Replacements in a minibinder against Blautia electron transport protein YccM

Target, YccM from Blautia (possibly one domain of the protein): MKKNHIGNLNKTQCFGCTACAYTCPFGAIIMERDQEGFFYPRVDEQKCTDCGRCRRICPSVNPKDMTNSP

Starting binder: SVKRIIRRIIRALRRMASKSNKRQARRLVEKLNYLDEQGVSKKTLRFLLRNLIRQVNSKDFKRVLKDALKEVENQ

The predicted pose of the binder on its target:
């Protein structure tokens, strides 16, 4: 079964912040620029352990993690 | 409010879209609509706007985003 990493995120939801690449302890994620100049993560499946850190840090997956106001 | 700021950016981008930057404008609007749907915090919006500004090469789009970033920072 395919791993559930940030590379599977809908590109509309990615804002190119690079946090996922920075947080990956295995160096599995590289940010790549598309045709319109937007950055998106590409994940090396062999390095990825499916640990979930990239999903947890992503503002689009967990926007509430950056809010503490009611 | 965050929603009001986001919607203002979307309107401005749609007004400024031309044949040469239409695809970039559409991509930005799609991302901003997603933010509006999620109800992100001011901190999150500030962070994401900074990242979008670095990726955009249109001077007009950069100006719109930078003005919105200043508005968020005044709150």
């Amino acid at each position: 079964m395919k791993k559930n990493h940030i590379g599977n995120l809908n590109k509309t939801q990615c804002f190119g912040c690079t946090a996922c690449a920075y947080t990956c302890p295995f160096g599995a994620i590289i940010m790549e620029r598309d045709q319109e100049g937007f950055f998106y993560p590409r994940v090396d499946e062999q390095k990825c352990t499916d640990c979930g850190r990239c999903r947890r840090i992503c503002p689009s997956v967990n926007p509430k993690d950056m809010t503490n106001s009611p | 409010s965050v929603k009001r700021i986001i919607r203002r950016i979307i309107r401005a981008l749609r007004r400024m879209a031309s044949k040469s930057n239409k695809r970039q404008a559409r991509r930005l609007v799609e991302k901003l609509n997603y933010l509006d749907e999620q109800g992100v915090s001011k901190k999150t919006l500030r962070f994401l706007l900074r990242n979008l500004i670095r990726q955009v090469n249109s001077k007009d789009f950069k100006r719109v985003l930078k003005d919105a970033l200043k508005e968020v920072e005044n709150q």

All structures and effects on binding were computational predictions, and none was measured.

1. The first variant changed Q to D at position 55, in binder helix 3, where glutamine lay against target F38 and F39 and hydrogen-bonded to the backbone of F15 and F39. The replacement seemed not to matter for predicted binding, so the starting binder remained the working design. Aspartate formed a salt bridge with target R33, which may have offset the lost contacts.

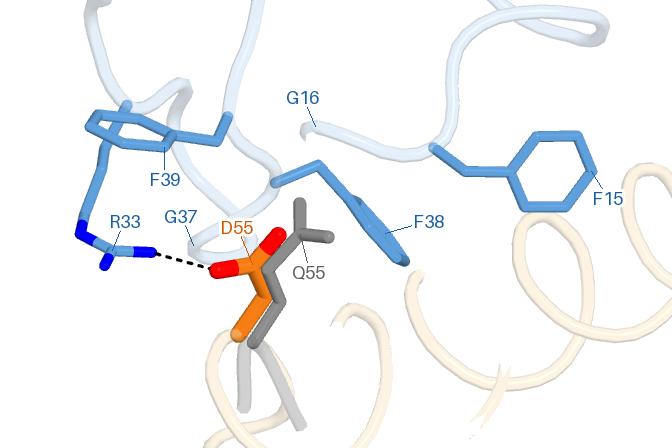
Q to D at position 55 near target F15, R33, F38 and F39, with the old side chain gray, the new one orange and target residues blue. In every panel, a dashed line is a polar contact in that particular model; the discussion ignores those that don't recur across predictions.

2. L to E at position 28 replaced a helix 2 leucine that rested on target F38. This variant was predicted to bind less strongly than the working design. Glutamate still reached F38, but the binder shifted and its K31 lost contacts with target K11 and F38. A charge probably suited this aromatic surface poorly.

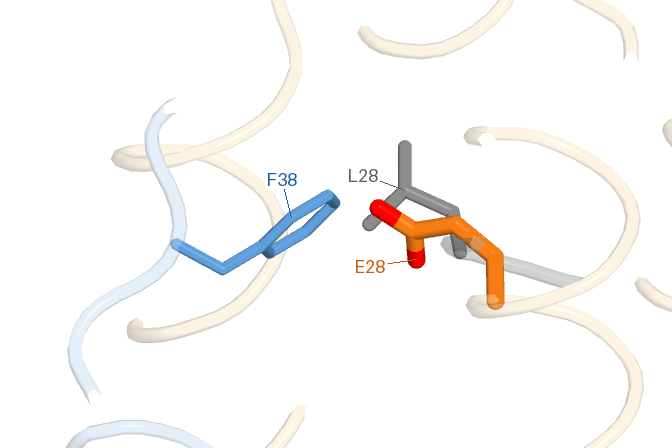
L to E at position 28, beside target F38.

3. Q to L at position 38 altered a helix 2 residue that only grazed target P63. The modelled interaction was preserved, and the replacement was not kept. Leucine met target M66, but binder R27 lost its bonds to target E36 and Y40, perhaps cancelling any gain.

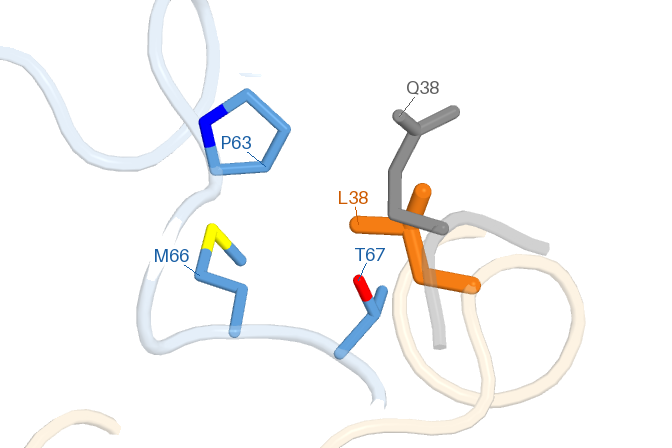
Q to L at position 38, with target P63, M66 and T67.

4. F to I at position 47 removed a helix 3 ring that leaned on target C17. With isoleucine in place, the binder roughly matched the working design in predicted binding and was set aside. Isoleucine found no lasting partner, though gains elsewhere, including a hydrogen bond from binder T44 to the target M66 backbone, may have compensated.

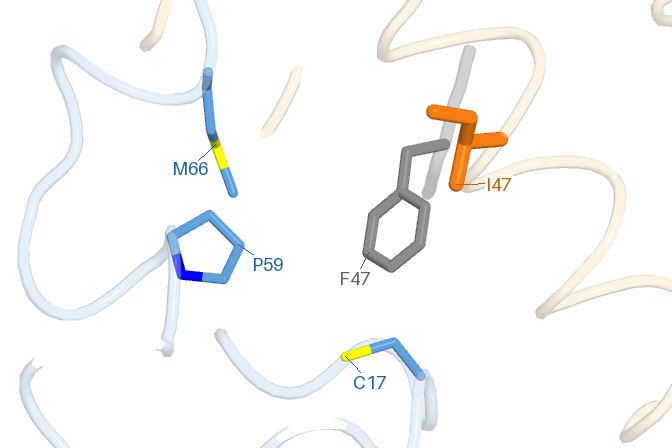
F to I at position 47, with target C17, P59 and M66.

5. E to S at position 30 shortened a helix 2 side chain that brushed target T12. The replacement likely left computed complex formation unaffected and was not retained. Serine touched T12 just as lightly, suggesting that the acid had contributed little.

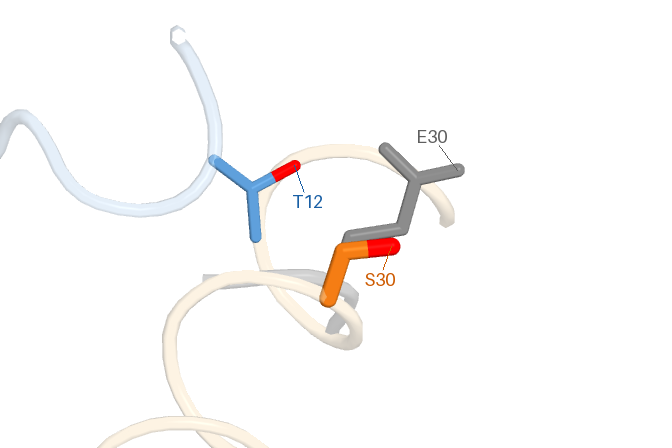
E to S at position 30, beside target T12.

6. R to M at position 27 replaced a helix 2 arginine that formed salt bridges with target D34 and E36, hydrogen-bonded to Y40 and lay against F38. It was predicted to benefit binding, and this variant became the working design. Methionine contacted target T12 and F38, while binder E30 and Y34 gained contacts with target T12 and M66, respectively. Nonpolar packing may have been worth more here than salt bridges, which must compete with water.

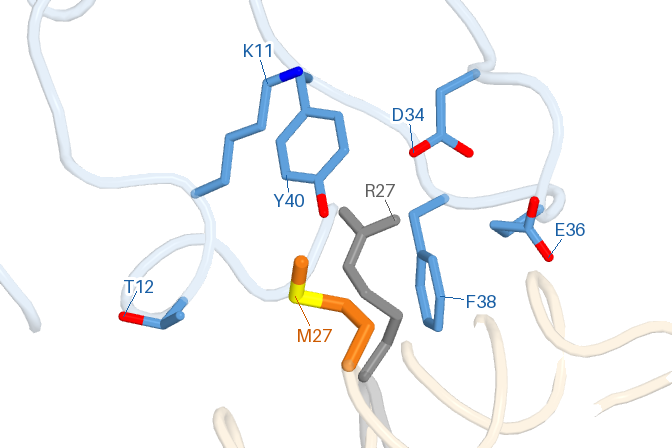
R to M at position 27, with target T12, D34, E36, F38 and Y40.

7. G to Y at position 39 added a ring to a binder loop residue that skimmed target T67. It appeared to make no difference to predicted binding, and glycine stayed. Tyrosine lay along target T67 to P70 and made a backbone hydrogen bond with T67, but binder S41 and T44 let go of target M66. One set of contacts had apparently been traded for another.

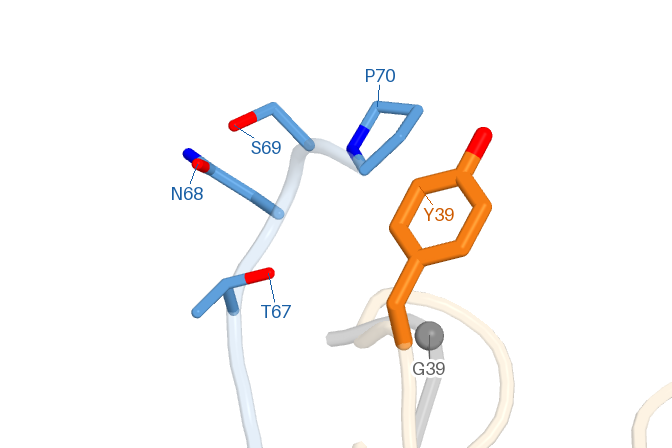
G to Y at position 39, with target T67, N68, S69 and P70.

8. This variant combined Y to A at position 34 with S to F at position 41. The helix 2 tyrosine had touched target Q13, F15 and M66 and hydrogen-bonded to the S60 backbone; the loop serine had touched target T67 and shared a backbone hydrogen bond with M66. Binding was predicted to be about as strong as in the working design, and neither replacement was kept. Alanine only grazed target T12, and phenylalanine rested on T67. Binder Q38 took over the bond to target S60, possibly covering for the tyrosine.

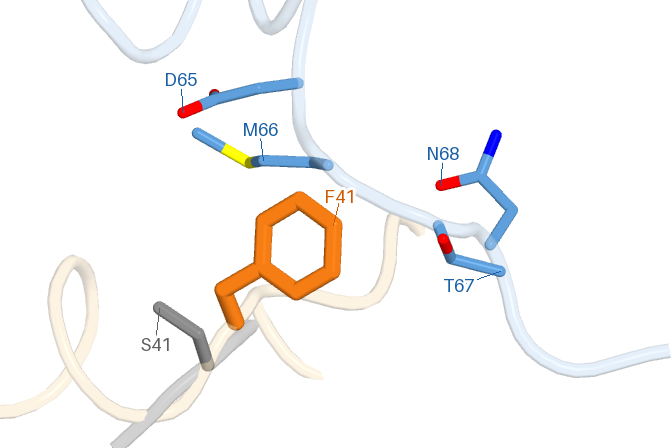
S to F at position 41, with target D65, M66, T67 and N68.

9. L to R at position 28 again replaced the leucine lying against target F38. Once it was made, the modelled interaction was severely undermined. Arginine still touched F38, but the binder moved, separating its M27 and E30 from target T12 and its K31 from target F38. With charges of both signs disfavored, the site appeared to prefer a nonpolar residue.

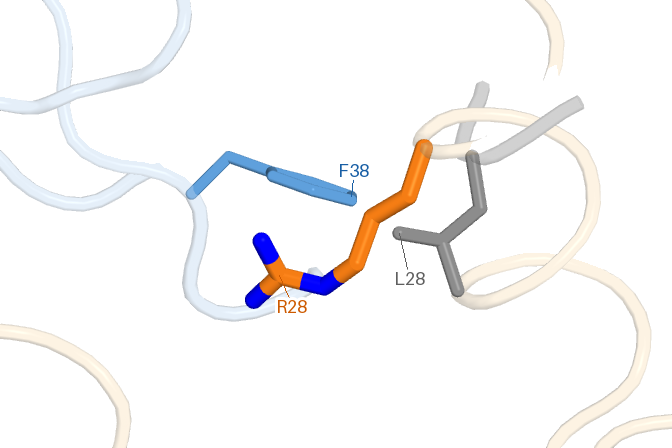
L to R at position 28, beside target F38.

10. Q to E at position 55 put an acid in place of the amide that contacted target F38 and F39 and bonded to the F15 and F39 backbone. The binder fell far short of the working design in predicted binding. It settled in a different position, with glutamate hydrogen-bonded to target T18. Glutamate cannot donate hydrogen bonds as glutamine does, but neither can aspartate, which was tolerated in the starting binder. The difference may have been the shorter acid's salt bridge with target R33.

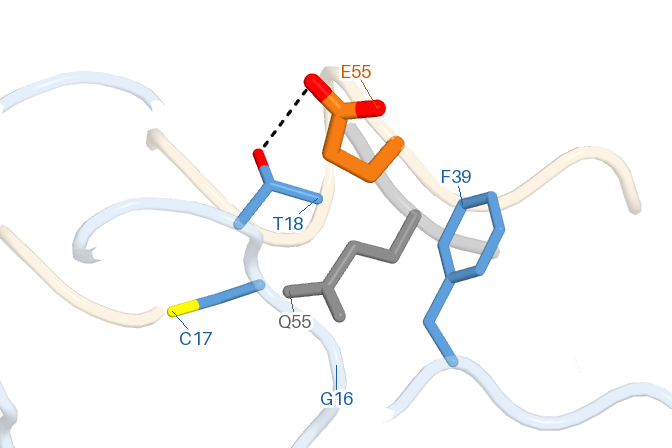
Q to E at position 55 near target G16, C17, T18 and F39, with the old binder superimposed on the new pose.

11. Y to H at position 34 was paired with Q to L at position 55. The tyrosine had engaged target Q13, F15, S60 and M66, and the glutamine target F15, R33, F38 and F39. The pair was expected to strongly disfavor complex formation. Histidine hydrogen-bonded to target Q13, leucine kept only F39, and binder Q38, S41 and T44 lost target M66. Removing the polar bonds at position 55 without a substitute was a plausible cause, although neither replacement was tested alone.

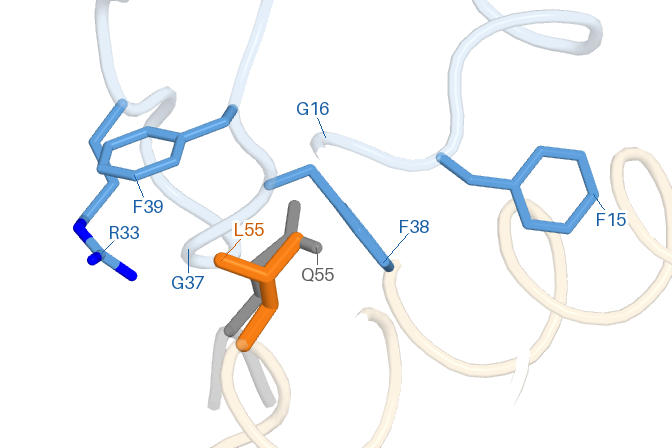
Q to L at position 55, with target F15, R33, F38 and F39.

12. S to E at position 41 accompanied L to K at position 52. The serine had contacted target M66 and T67, and the helix 3 leucine had rested on target F15. Together the replacements were predicted to be highly detrimental to binding. The binder shifted, glutamate made only glancing contacts, and lysine lay against target F15 and bonded to its backbone. Placing a charge beside that ring may have been costly, but the two effects could not be separated.

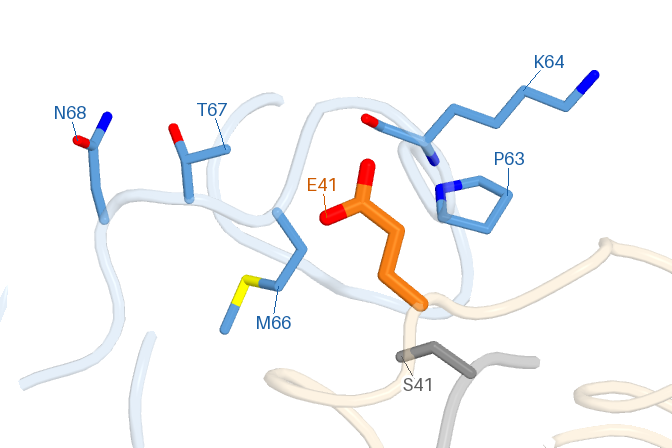
S to E at position 41, with target P63, K64, M66 and T67.

13. M to E at position 27 was combined with L to W at position 48. The methionine had touched target T12 and F38, and the helix 3 leucine target F15. The pair seemed to hurt predicted binding. Glutamate kept target F38 and hydrogen-bonded to Y40 but sat near the acidic D34, while tryptophan contacted target F15 and M66. Charge repulsion, the added bulk or both could have been responsible.

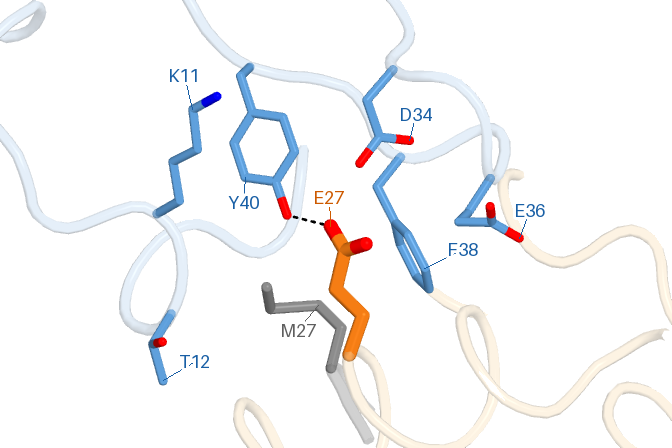
M to E at position 27, with target T12, D34, F38 and Y40.

14. E to A at position 30 trimmed the glutamate that now lay against target T12. This variant was predicted to bind about as strongly as the working design, which was retained. Alanine kept the T12 contact, again suggesting that the acid was dispensable.

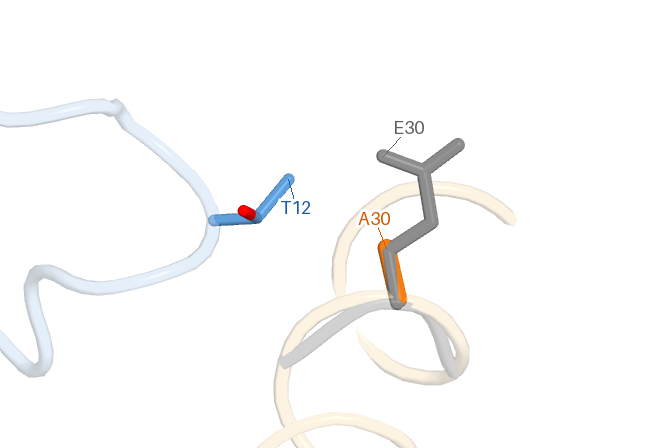
E to A at position 30, beside target T12.

15. E to R at position 30 and Q to N at position 38 changed residues that touched target T12 and M66, respectively. Once both were made, the computed interaction was strengthened, and the variant became the working design. Arginine stayed on target T12, and asparagine only skimmed target P63 and K64. Binder L35, V40 and S41 gained contacts with target P63, while binder M27 lost target T12 and binder Y34 lost target F15 and M66. The closer fit around P63 may have explained the gain, which could not be assigned to either replacement.

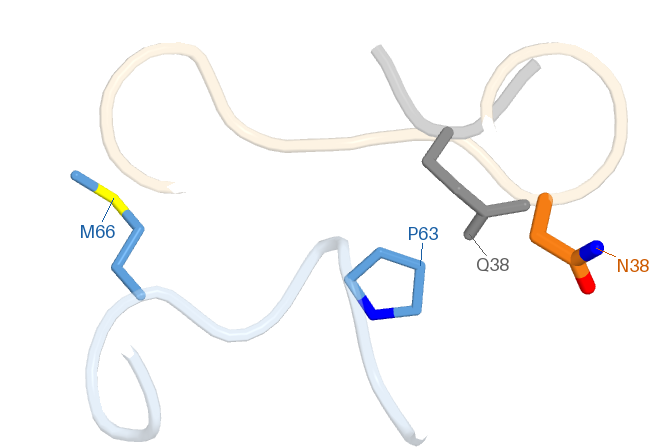
Q to N at position 38, with target P63 and M66.

16. K to R at position 59 exchanged a helix 4 residue that had no persistent contact with the target. It likely left predicted complex formation unchanged and was not adopted. Arginine made no lasting contact either, consistent with a position outside the interface.

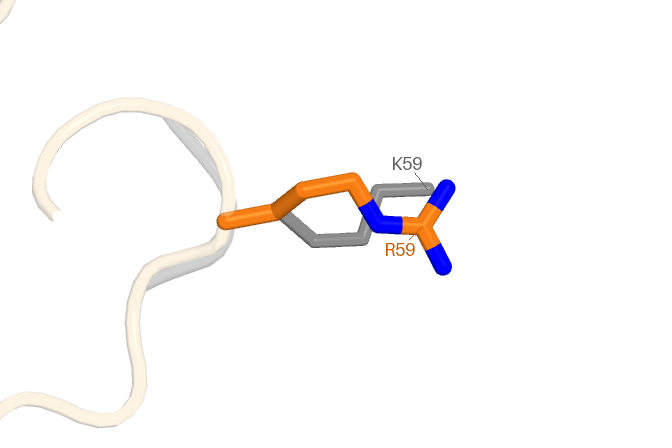
K to R at position 59, with no target residue near enough to be drawn.

The best design was variant 15, which carried R to M at position 27, E to R at position 30 and Q to N at position 38. It was predicted to bind far better than the starting binder, and its interface was modelled with confidence.

Final binder: SVKRIIRRIIRALRRMASKSNKRQARMLVRKLNYLDENGVSKKTLRFLLRNLIRQVNSKDFKRVLKDALKEVENQ

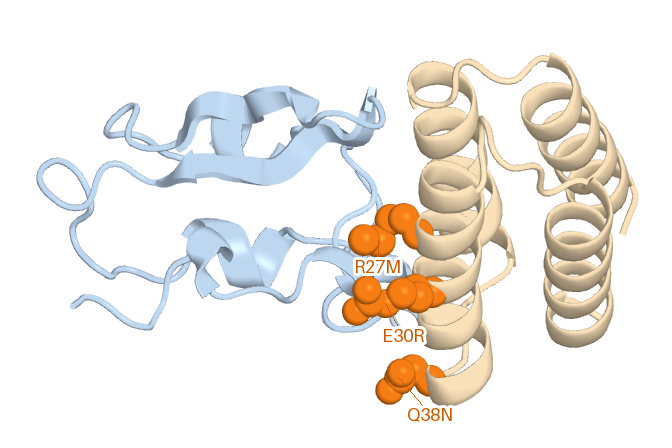
The final complex, with the target pale blue, the binder pale orange and side chains that differ from the start as orange spheres.

Overall, the predictions favored nonpolar cover for target F38 and F15. Binder M27 and L28 lay against the former, and binder L35, L48 and L52 against the latter. Methionine was preferred to arginine at position 27 despite the lost salt bridges. Binder Q24, K31 and Q55 added hydrogen bonds to the target backbone. Of these, only position 55 was varied, and it accepted glutamine or, in the starting binder, aspartate. Arginine at position 30 and asparagine at position 38 were favored as a pair, alongside closer packing around target P63.

The predictions argued against either charge at binder position 28 and against glutamate at position 55. Glutamate at position 27, lysine at position 52 and leucine at position 55 were also suspect, though each was tested only with a second replacement. Added contacts at the edge of the interface, as with tyrosine at position 39, brought no predicted gain when existing ones were lost in exchange.